Substitutions in a minibinder designed against CutA

The starting design was a 63-residue minibinder with three helices, modelled against the bacterial divalent-cation tolerance protein CutA.

Target sequence: MTDKVVVFVTCGSASEAGRIARALVEERLAACVSISSSIRSVYRWGGKLCDDREVLLVIKTSRDLFDRVRRAVERMHSYQVPEVICLPVIDGAPNYLNWLAGELGGAAGPVTAPRKPRAGSTRRKK

Starting design: NNIPEMTPRELELFVGSLEDGARDGNARARRDALANVREALRLVDDPEIRRRLRRALRQLEAQ

Computed backbone of the complex, before any changes:
Amino acid sequence: MTDKVVVFVTCGSASEAGRIARALVEERLAACVSISSSIRSVYRWGGKLCDDREVLLVIKTSRDLFDRVRRAVERMHSYQVPEVICLPVIDGAPNYLNWLAGELGGAAGPVTAPRKPRAGSTRRKK
Amino acid sequence: NNIPEMTPRELELFVGSLEDGARDGNARARRDALANVREALRLVDDPEIRRRLRRALRQLEAQ
Repeated sequence: MTDKVVVFVTCGSASEAGRIARALVEERLAACVSISSSIRSVYRWGGKLCDDREVLLVIKTSRDLFDRVRRAVERMHSYQVPEVICLPVIDGAPNYLNWLAGELGGAAGPVTAPRKPRAGSTRRKK
Repeated sequence: NNIPEMTPRELELFVGSLEDGARDGNARARRDALANVREALRLVDDPEIRRRLRRALRQLEAQ
């Protein structure tokens, strides 16, 4: 059993998605935020059927940080009613879950920055 | 929402998100950014923030 969760957030701007993702990681509210390419969202709003292009954030964090993640997103997000939903991680690879725990705020992780390639050298490389 | 209660850091991040919506937002993001920029201009006194908000407003209204 792990205390890790995934939080889904959608944005109507790729630039905004990047801004939110960076802020969450820099504040150690998320260990990682994956940003999708464009997705299509179909929904009703104000009695009308809407069909929009959006960007999905997949936020990896812990259950005890969710409330802080939610508040941070709500304060940053340009939508008046942003989607912020939390899904439990049922299980995961132990080394990955350990890394994740070490990157979170009040987590008891030691100096973790150089343990995995996360600095500017981890781009797609190949 | 809650603009007067934002810390300077929260306001900076929020205004940045409004600028992002103005630059590359979808229809919803641009509509909500426009509403938020107009509200923020009624509530924020900081001259630099106001200048950024006015620039975003011009960009949103040109669309």

Binder helix 1 lay along the target's helical residues S15, E16, R19, A23, E27, R75 and M76, making salt bridges through R9, E10 and D20. The following binder loop hydrogen-bonded around target G12 and S13, and helix 2 met the target loop from S78 to V81. All structures and binding changes described here came from computation, with nothing measured in the lab. Each design was built on, and compared with, the best one so far, called the template.

1. Relative to the starting design, M6F, E12R and L60F together seemed to strongly favor complex formation in the model. Binder M6, in the loop before helix 1, had only grazed target R75, whereas F6 packed against it. An aromatic ring suits the flat, charged end of an arginine, which may have helped. Positions 12 (helix 1) and 60 (helix 3) made no lasting target contact before or after, but no substitution was tested alone, so the credit could not be assigned. All three were carried into the new template.

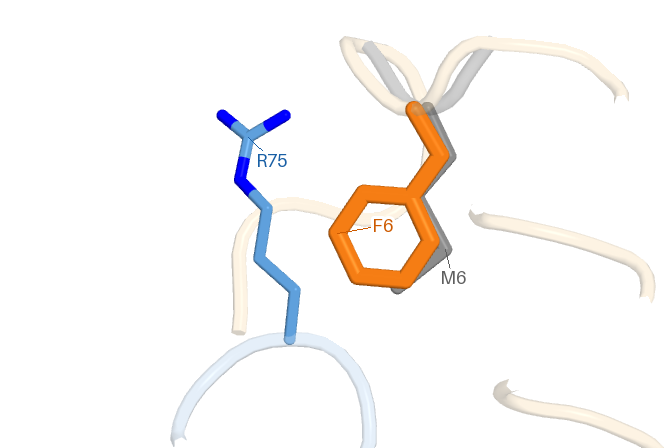
Close-up of M6F beside target R75, with the old side chain gray, the new one orange and target residues blue. Dashes in these pictures mark polar contacts in a single prediction; the discussion ignores those that don't recur across predictions.

2. The R28Y substitution greatly reduced predicted affinity for the target. In helix 2 of the template, R28 lay against target Y79 and hydrogen-bonded to the backbone of target V81. With tyrosine, the binder could not be placed reliably. A stiff ring probably could not reproduce the reach and hydrogen bonding of arginine, and the template was kept.

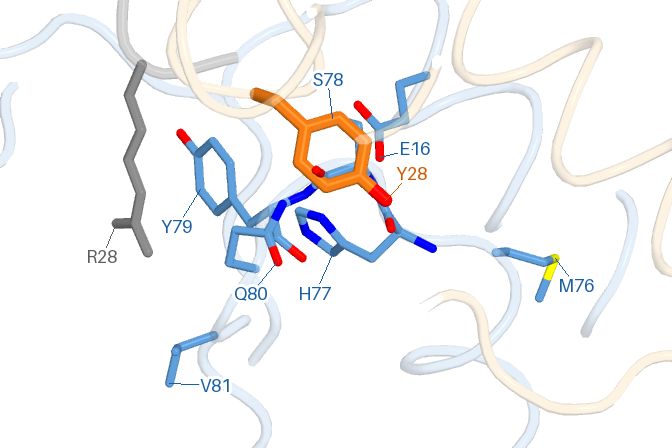
R28Y laid onto the earlier design's pose, near target S78, Y79, Q80 and V81.

3. According to the structural model, N26T sharply decreased binding to the target. Binder loop residue N26 had rested on target G12, sharing a backbone-to-backbone hydrogen bond with it, and had also bonded to the backbone of target R53. The variant had no dependable placement and was dropped. Threonine lacks the side-chain amide and branches close to the backbone, so it may have both lost a bond and distorted the loop.

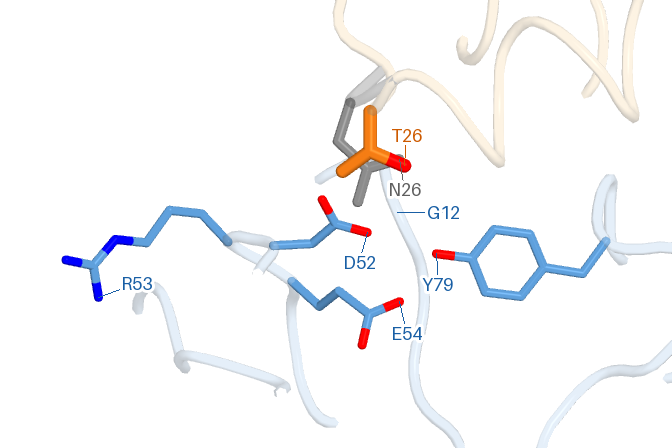
N26T with target G12, D52, R53, E54 and Y79.

4. With G25T in place, predicted binding was much weaker than for the template. Binder G25 only brushed target G12 and S13, and the variant's position was uncertain, so contacts explained little. Glycine can adopt backbone angles that threonine tolerates poorly, and the loop may have needed them to position its neighbors D24 and N26. Glycine stayed.

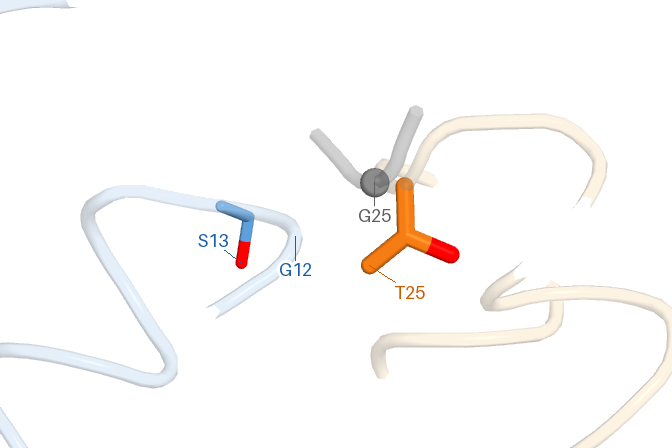
G25T beside target G12 and S13.

5. Relative to the template, L13N, R23K and R28I appeared to strongly disfavor the modelled complex. In helix 1, binder L13 had packed against target A23 and M76, a greasy patch ill suited to asparagine. Binder R23 by now sat near the like-charged target R19, and lysine kept that charge. Isoleucine at 28 had no side-chain donor for the target V81 backbone. No reliable arrangement emerged, no single cause could be isolated, and all three were discarded.

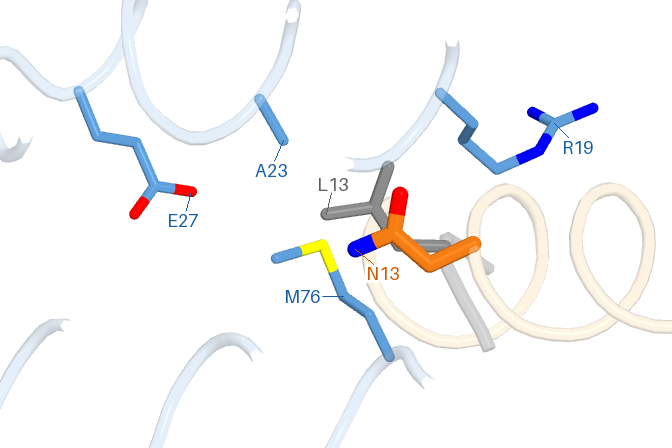
L13N laid onto the earlier design's pose, among target R19, A23, E27 and M76.

6. The L13A, D20P and D24E substitutions greatly lowered predicted affinity. Alanine offered less surface to target A23 and M76. Proline, which tends to break helices, replaced binder D20 and its salt bridge to target R19. Glutamate lengthened binder D24, which had hydrogen-bonded to target S13 and S15. Any of these could explain why the model found no convincing complex, and none was retained.

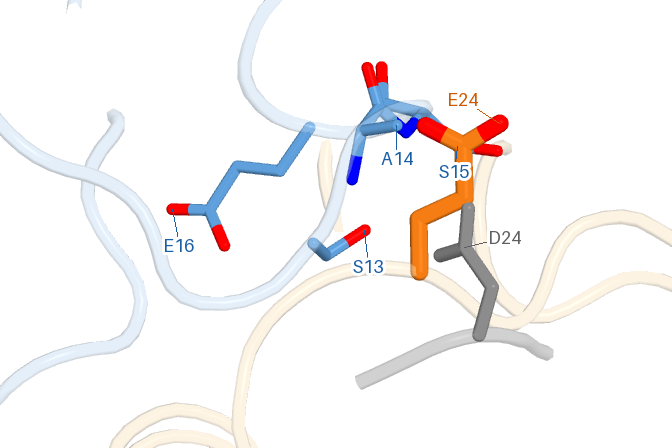
D24E laid onto the earlier design's pose, beside target S13, A14, S15 and E16.

7. According to the structural model, D32V markedly decreased binding. In helix 2, D32 had packed against target Y79 and Q80 and hydrogen-bonded to the Q80 backbone. Valine packed against target S78 and Y79, but that bond was gone. Binder R28 also lost its bond to target V81, while binder L13 and F14 lost contact with target A23 and M76, respectively. The aspartate seemed to help seat the whole binder, and it was kept.

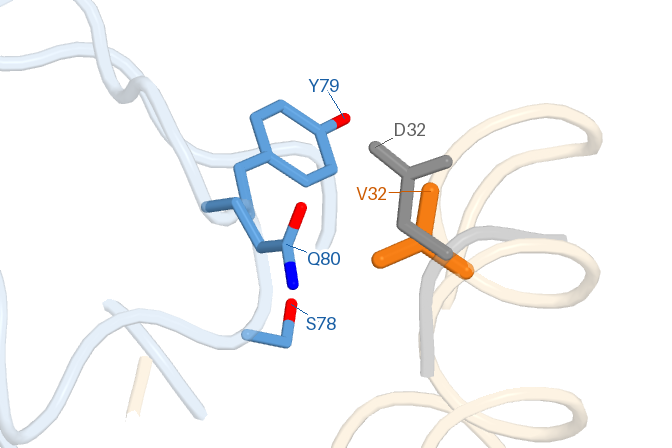
D32V with target S78, Y79 and Q80.

8. With N36T in place, computed binding was far weaker than for the template. Binder N36, one turn further along helix 2, had hydrogen-bonded to the backbone of target S78, whereas T36 made no consistent target contact. Threonine is polar too, but was probably too short to reach. The template stood.

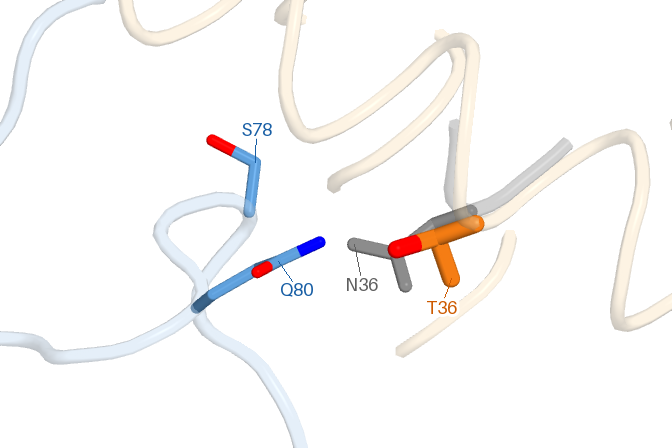
N36T near target S78 and Q80.

9. Relative to the template, F6L, E10R and R28D seemed to weigh heavily against complex formation in the model. Binder F6 and E10 had both packed against target R75, with E10 adding a salt bridge. Leucine removed the ring, and arginine brought a charge likely to repel target R75. At 28, a short acid replaced the long side chain lying on target Y79. With no trustworthy placement, these effects could not be separated, and the design was set aside.

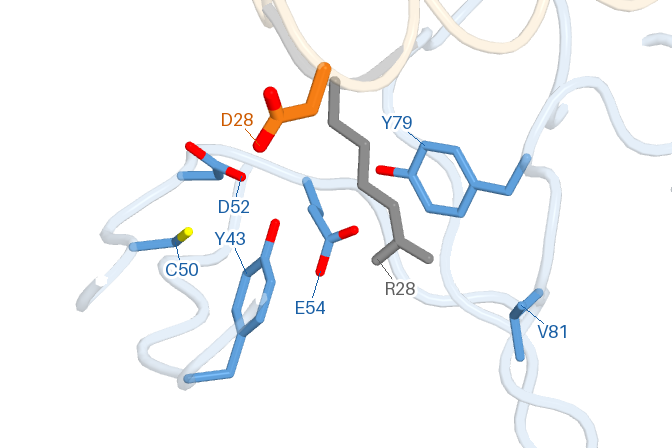
R28D laid onto the earlier design's pose, near target Y43, D52, E54, Y79 and V81.

10. The D20Y substitution severely reduced predicted affinity. Binder D20, late in helix 1, had nestled against target S15 and E16, hydrogen-bonded to the E16 backbone and paired with target R19. Its own backbone bonded to target S13. The variant could not be docked with confidence, plausibly because this site needed a compact, negatively charged side chain. Aspartate remained.

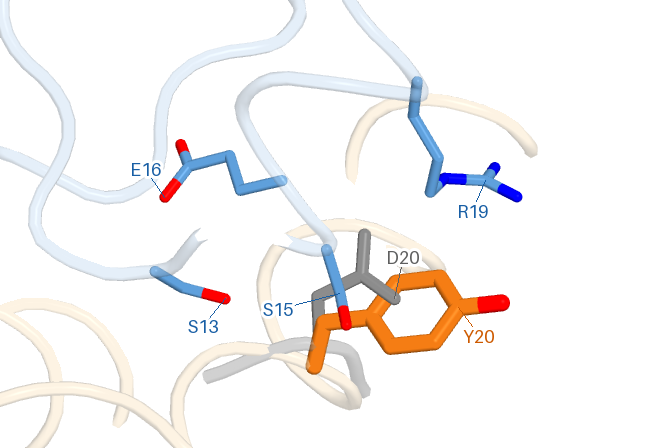
D20Y among target S13, S15, E16 and R19.

11. According to the structural model, L13F, F14L and D24R greatly decreased binding. Binder L13 and F14 both rested on target M76, and exchanging them preserved hydrophobicity while altering shape. Arginine at 24 replaced the small acceptor serving target S13 and S15 with a long, positive donor. The binding arrangement became uncertain, leaving the responsible substitution unknown, and the template was unchanged.

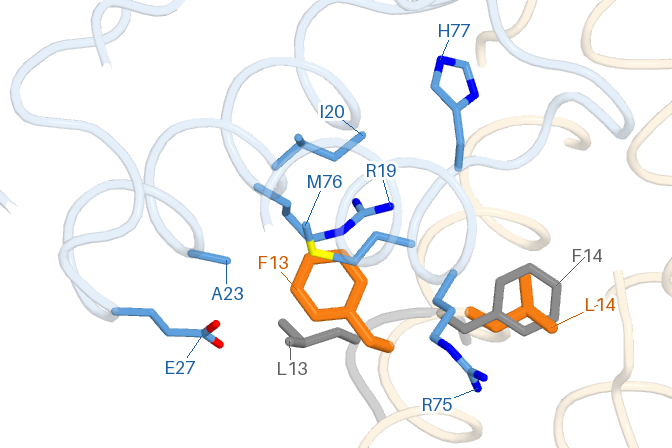
L13F and F14L near target R19, A23, R75 and M76.

12. With G21V in place, predicted binding was stronger than for the template. Binder G21, in helix 1, had only skimmed target S13, and valine made similarly faint contact with target S13, E16 and S78. The firmer gains lay elsewhere, as binder L13 now packed against target R19 and binder A29 against target Y79. Valine may have filled a small gap or stiffened the helix, settling the binder more closely. This design became the template.

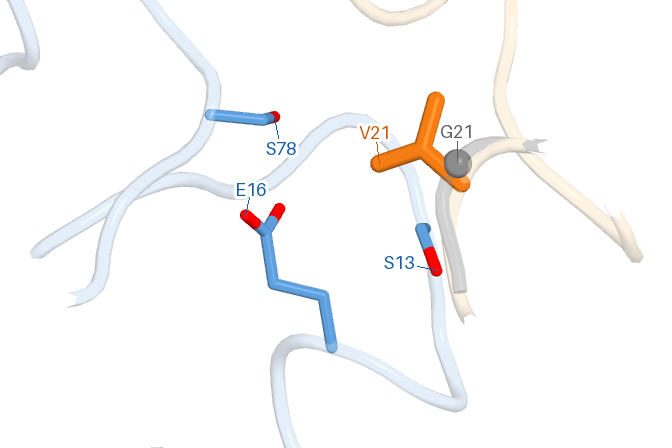
G21V with target S13, E16 and S78.

13. Relative to the new template, F6P, E10A and A35V seemed to strongly disfavor the predicted complex. Neither binder P6 nor A10 held on to target R75, and binder E5 lost its salt bridge there too. Binder L13 and F14 lost packing on target R19 and M76, although binder N26 gained a hydrogen bond to target Y79. In helix 2, V35 only grazed target Q80, as alanine had. Releasing target R75 was a likely cause, though not an isolated one, and the design was dropped.

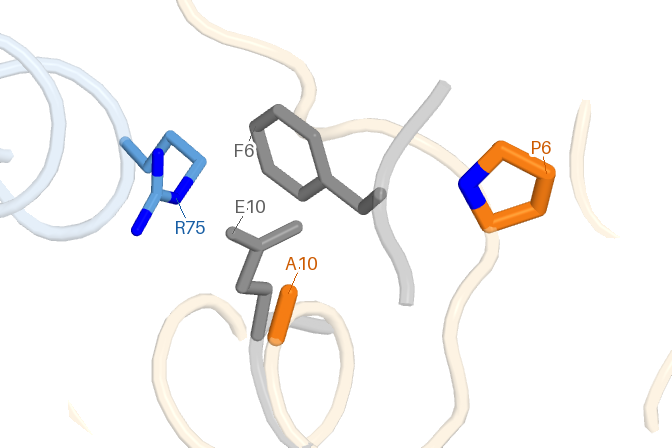
E10A and F6P beside target R75.

14. The S17V substitution was roughly neutral with respect to predicted affinity. In helix 1, S17 had packed against target E16 and hydrogen-bonded to the backbone of target M76. Valine gave up that bond but packed against target E16, R19, M76 and S78. Binder V21 gained packing on target E16 and binder N26 a bond to target Y79, while binder L13 and L18 lost contact with target R19 and S78. Gains and losses apparently balanced, and serine stayed.

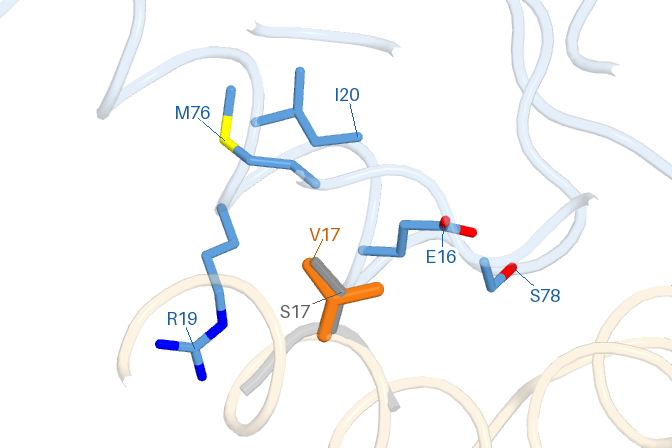
S17V among target E16, R19, I20, M76 and S78.

15. According to the structural model, L13I, N26E and R28W decreased binding by a wide margin. Isoleucine changed the branching of the side chain fitted against target R19, A23 and M76. Glutamate put a longer acid where binder N26 had bonded to the target R53 backbone, and tryptophan put a rigid ring where binder R28 had reached target V81. No dependable complex was found to distinguish these possible causes, and none of the three was kept.

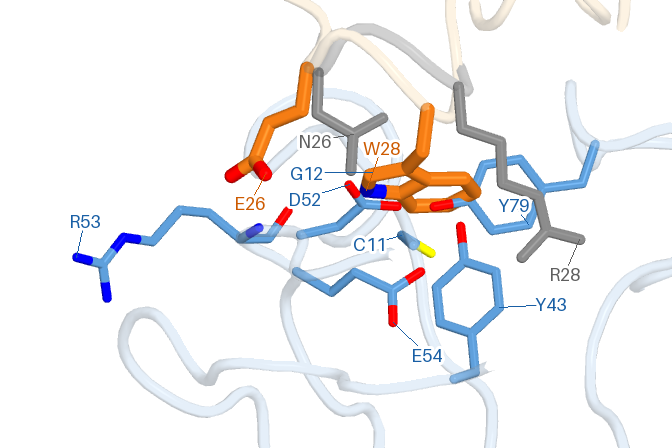
R28W and N26E laid onto the earlier design's pose, near target G12, Y43, R53 and Y79.

16. With D20E, D32Q and N36V in place, binding was expected to be much weaker than for the template. The original binder residues had hydrogen-bonded to the backbones of target E16, Q80 and S78, respectively. Glutamate and glutamine stayed polar but added a carbon, perhaps overshooting their partners, while valine had no polar group. The binder's placement was unresolved, the individual effects were unknown, and the design was discarded.

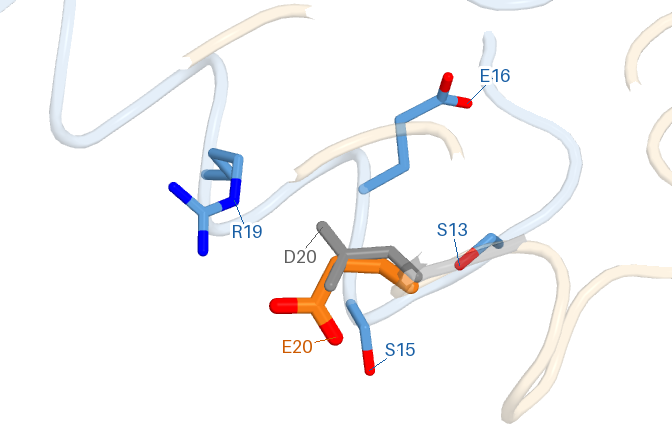
D20E with target S13, S15, E16 and R19.

17. Relative to the template, E10Q, L13E and D24S appeared to strongly disfavor complex formation in the model. Binder Q10 still packed against target R75, but the salt bridges from positions 10 and 5 were lost. Binder E13 kept packing only on target M76 and brought its charge near the acidic target E27. Binder S24 bonded to target S13 through its backbone alone, without the links to target S15. Binder S17 and L18 also lost packing, while binder N26 gained a bond to target Y79. The cost may have been shared, and the template was retained.

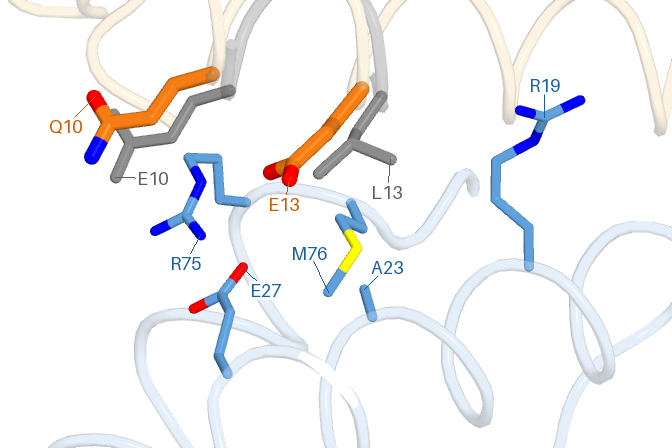
L13E and E10Q near target R19, A23, E27, R75 and M76.

The best design overall was design 12, carrying M6F, E12R, G21V and L60F. Its interface was modelled with confidence, and its predicted binding far exceeded that of the start.

Final design: NNIPEFTPRELRLFVGSLEDVARDGNARARRDALANVREALRLVDDPEIRRRLRRALRQFEAQ

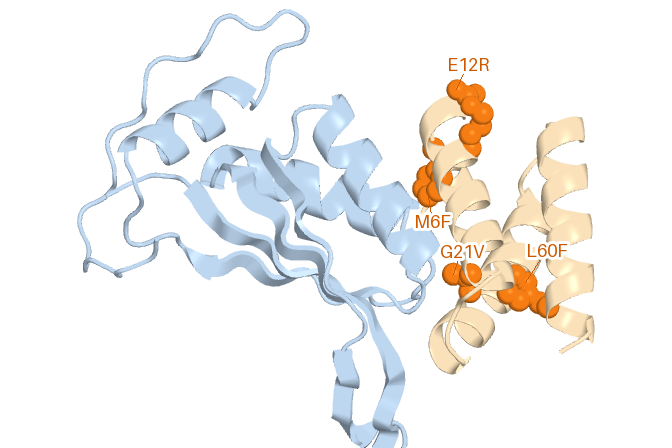
The final complex, with the target pale blue, the binder pale orange and side chains that differ from the start as orange spheres.

Against CutA, the predictions favored short polar side chains that reach the target's backbone, namely binder D20, N26, D32 and N36. They also favored the long donor R28 across target Y79 and glycine at binder position 25. Each of these six positions suffered badly from a single substitution. Valine was preferred to glycine at binder position 21, while position 17 accepted serine or valine.

On less direct evidence, from combined substitutions and modelled contacts, the predictions favored binder F6 with the acids E5 and E10 around target R75, binder L13 and F14 on the hydrophobic patch at target M76, and binder D24 against target S13 and S15. Binder R9 supplied a salt bridge to target E27 but was never varied. The changes to avoid, by these predictions, were bulky rings at binder positions 20 and 28, branching near the backbone at 25, 26, 32 and 36, and probably a lost negative charge at 10 or an added one at 13.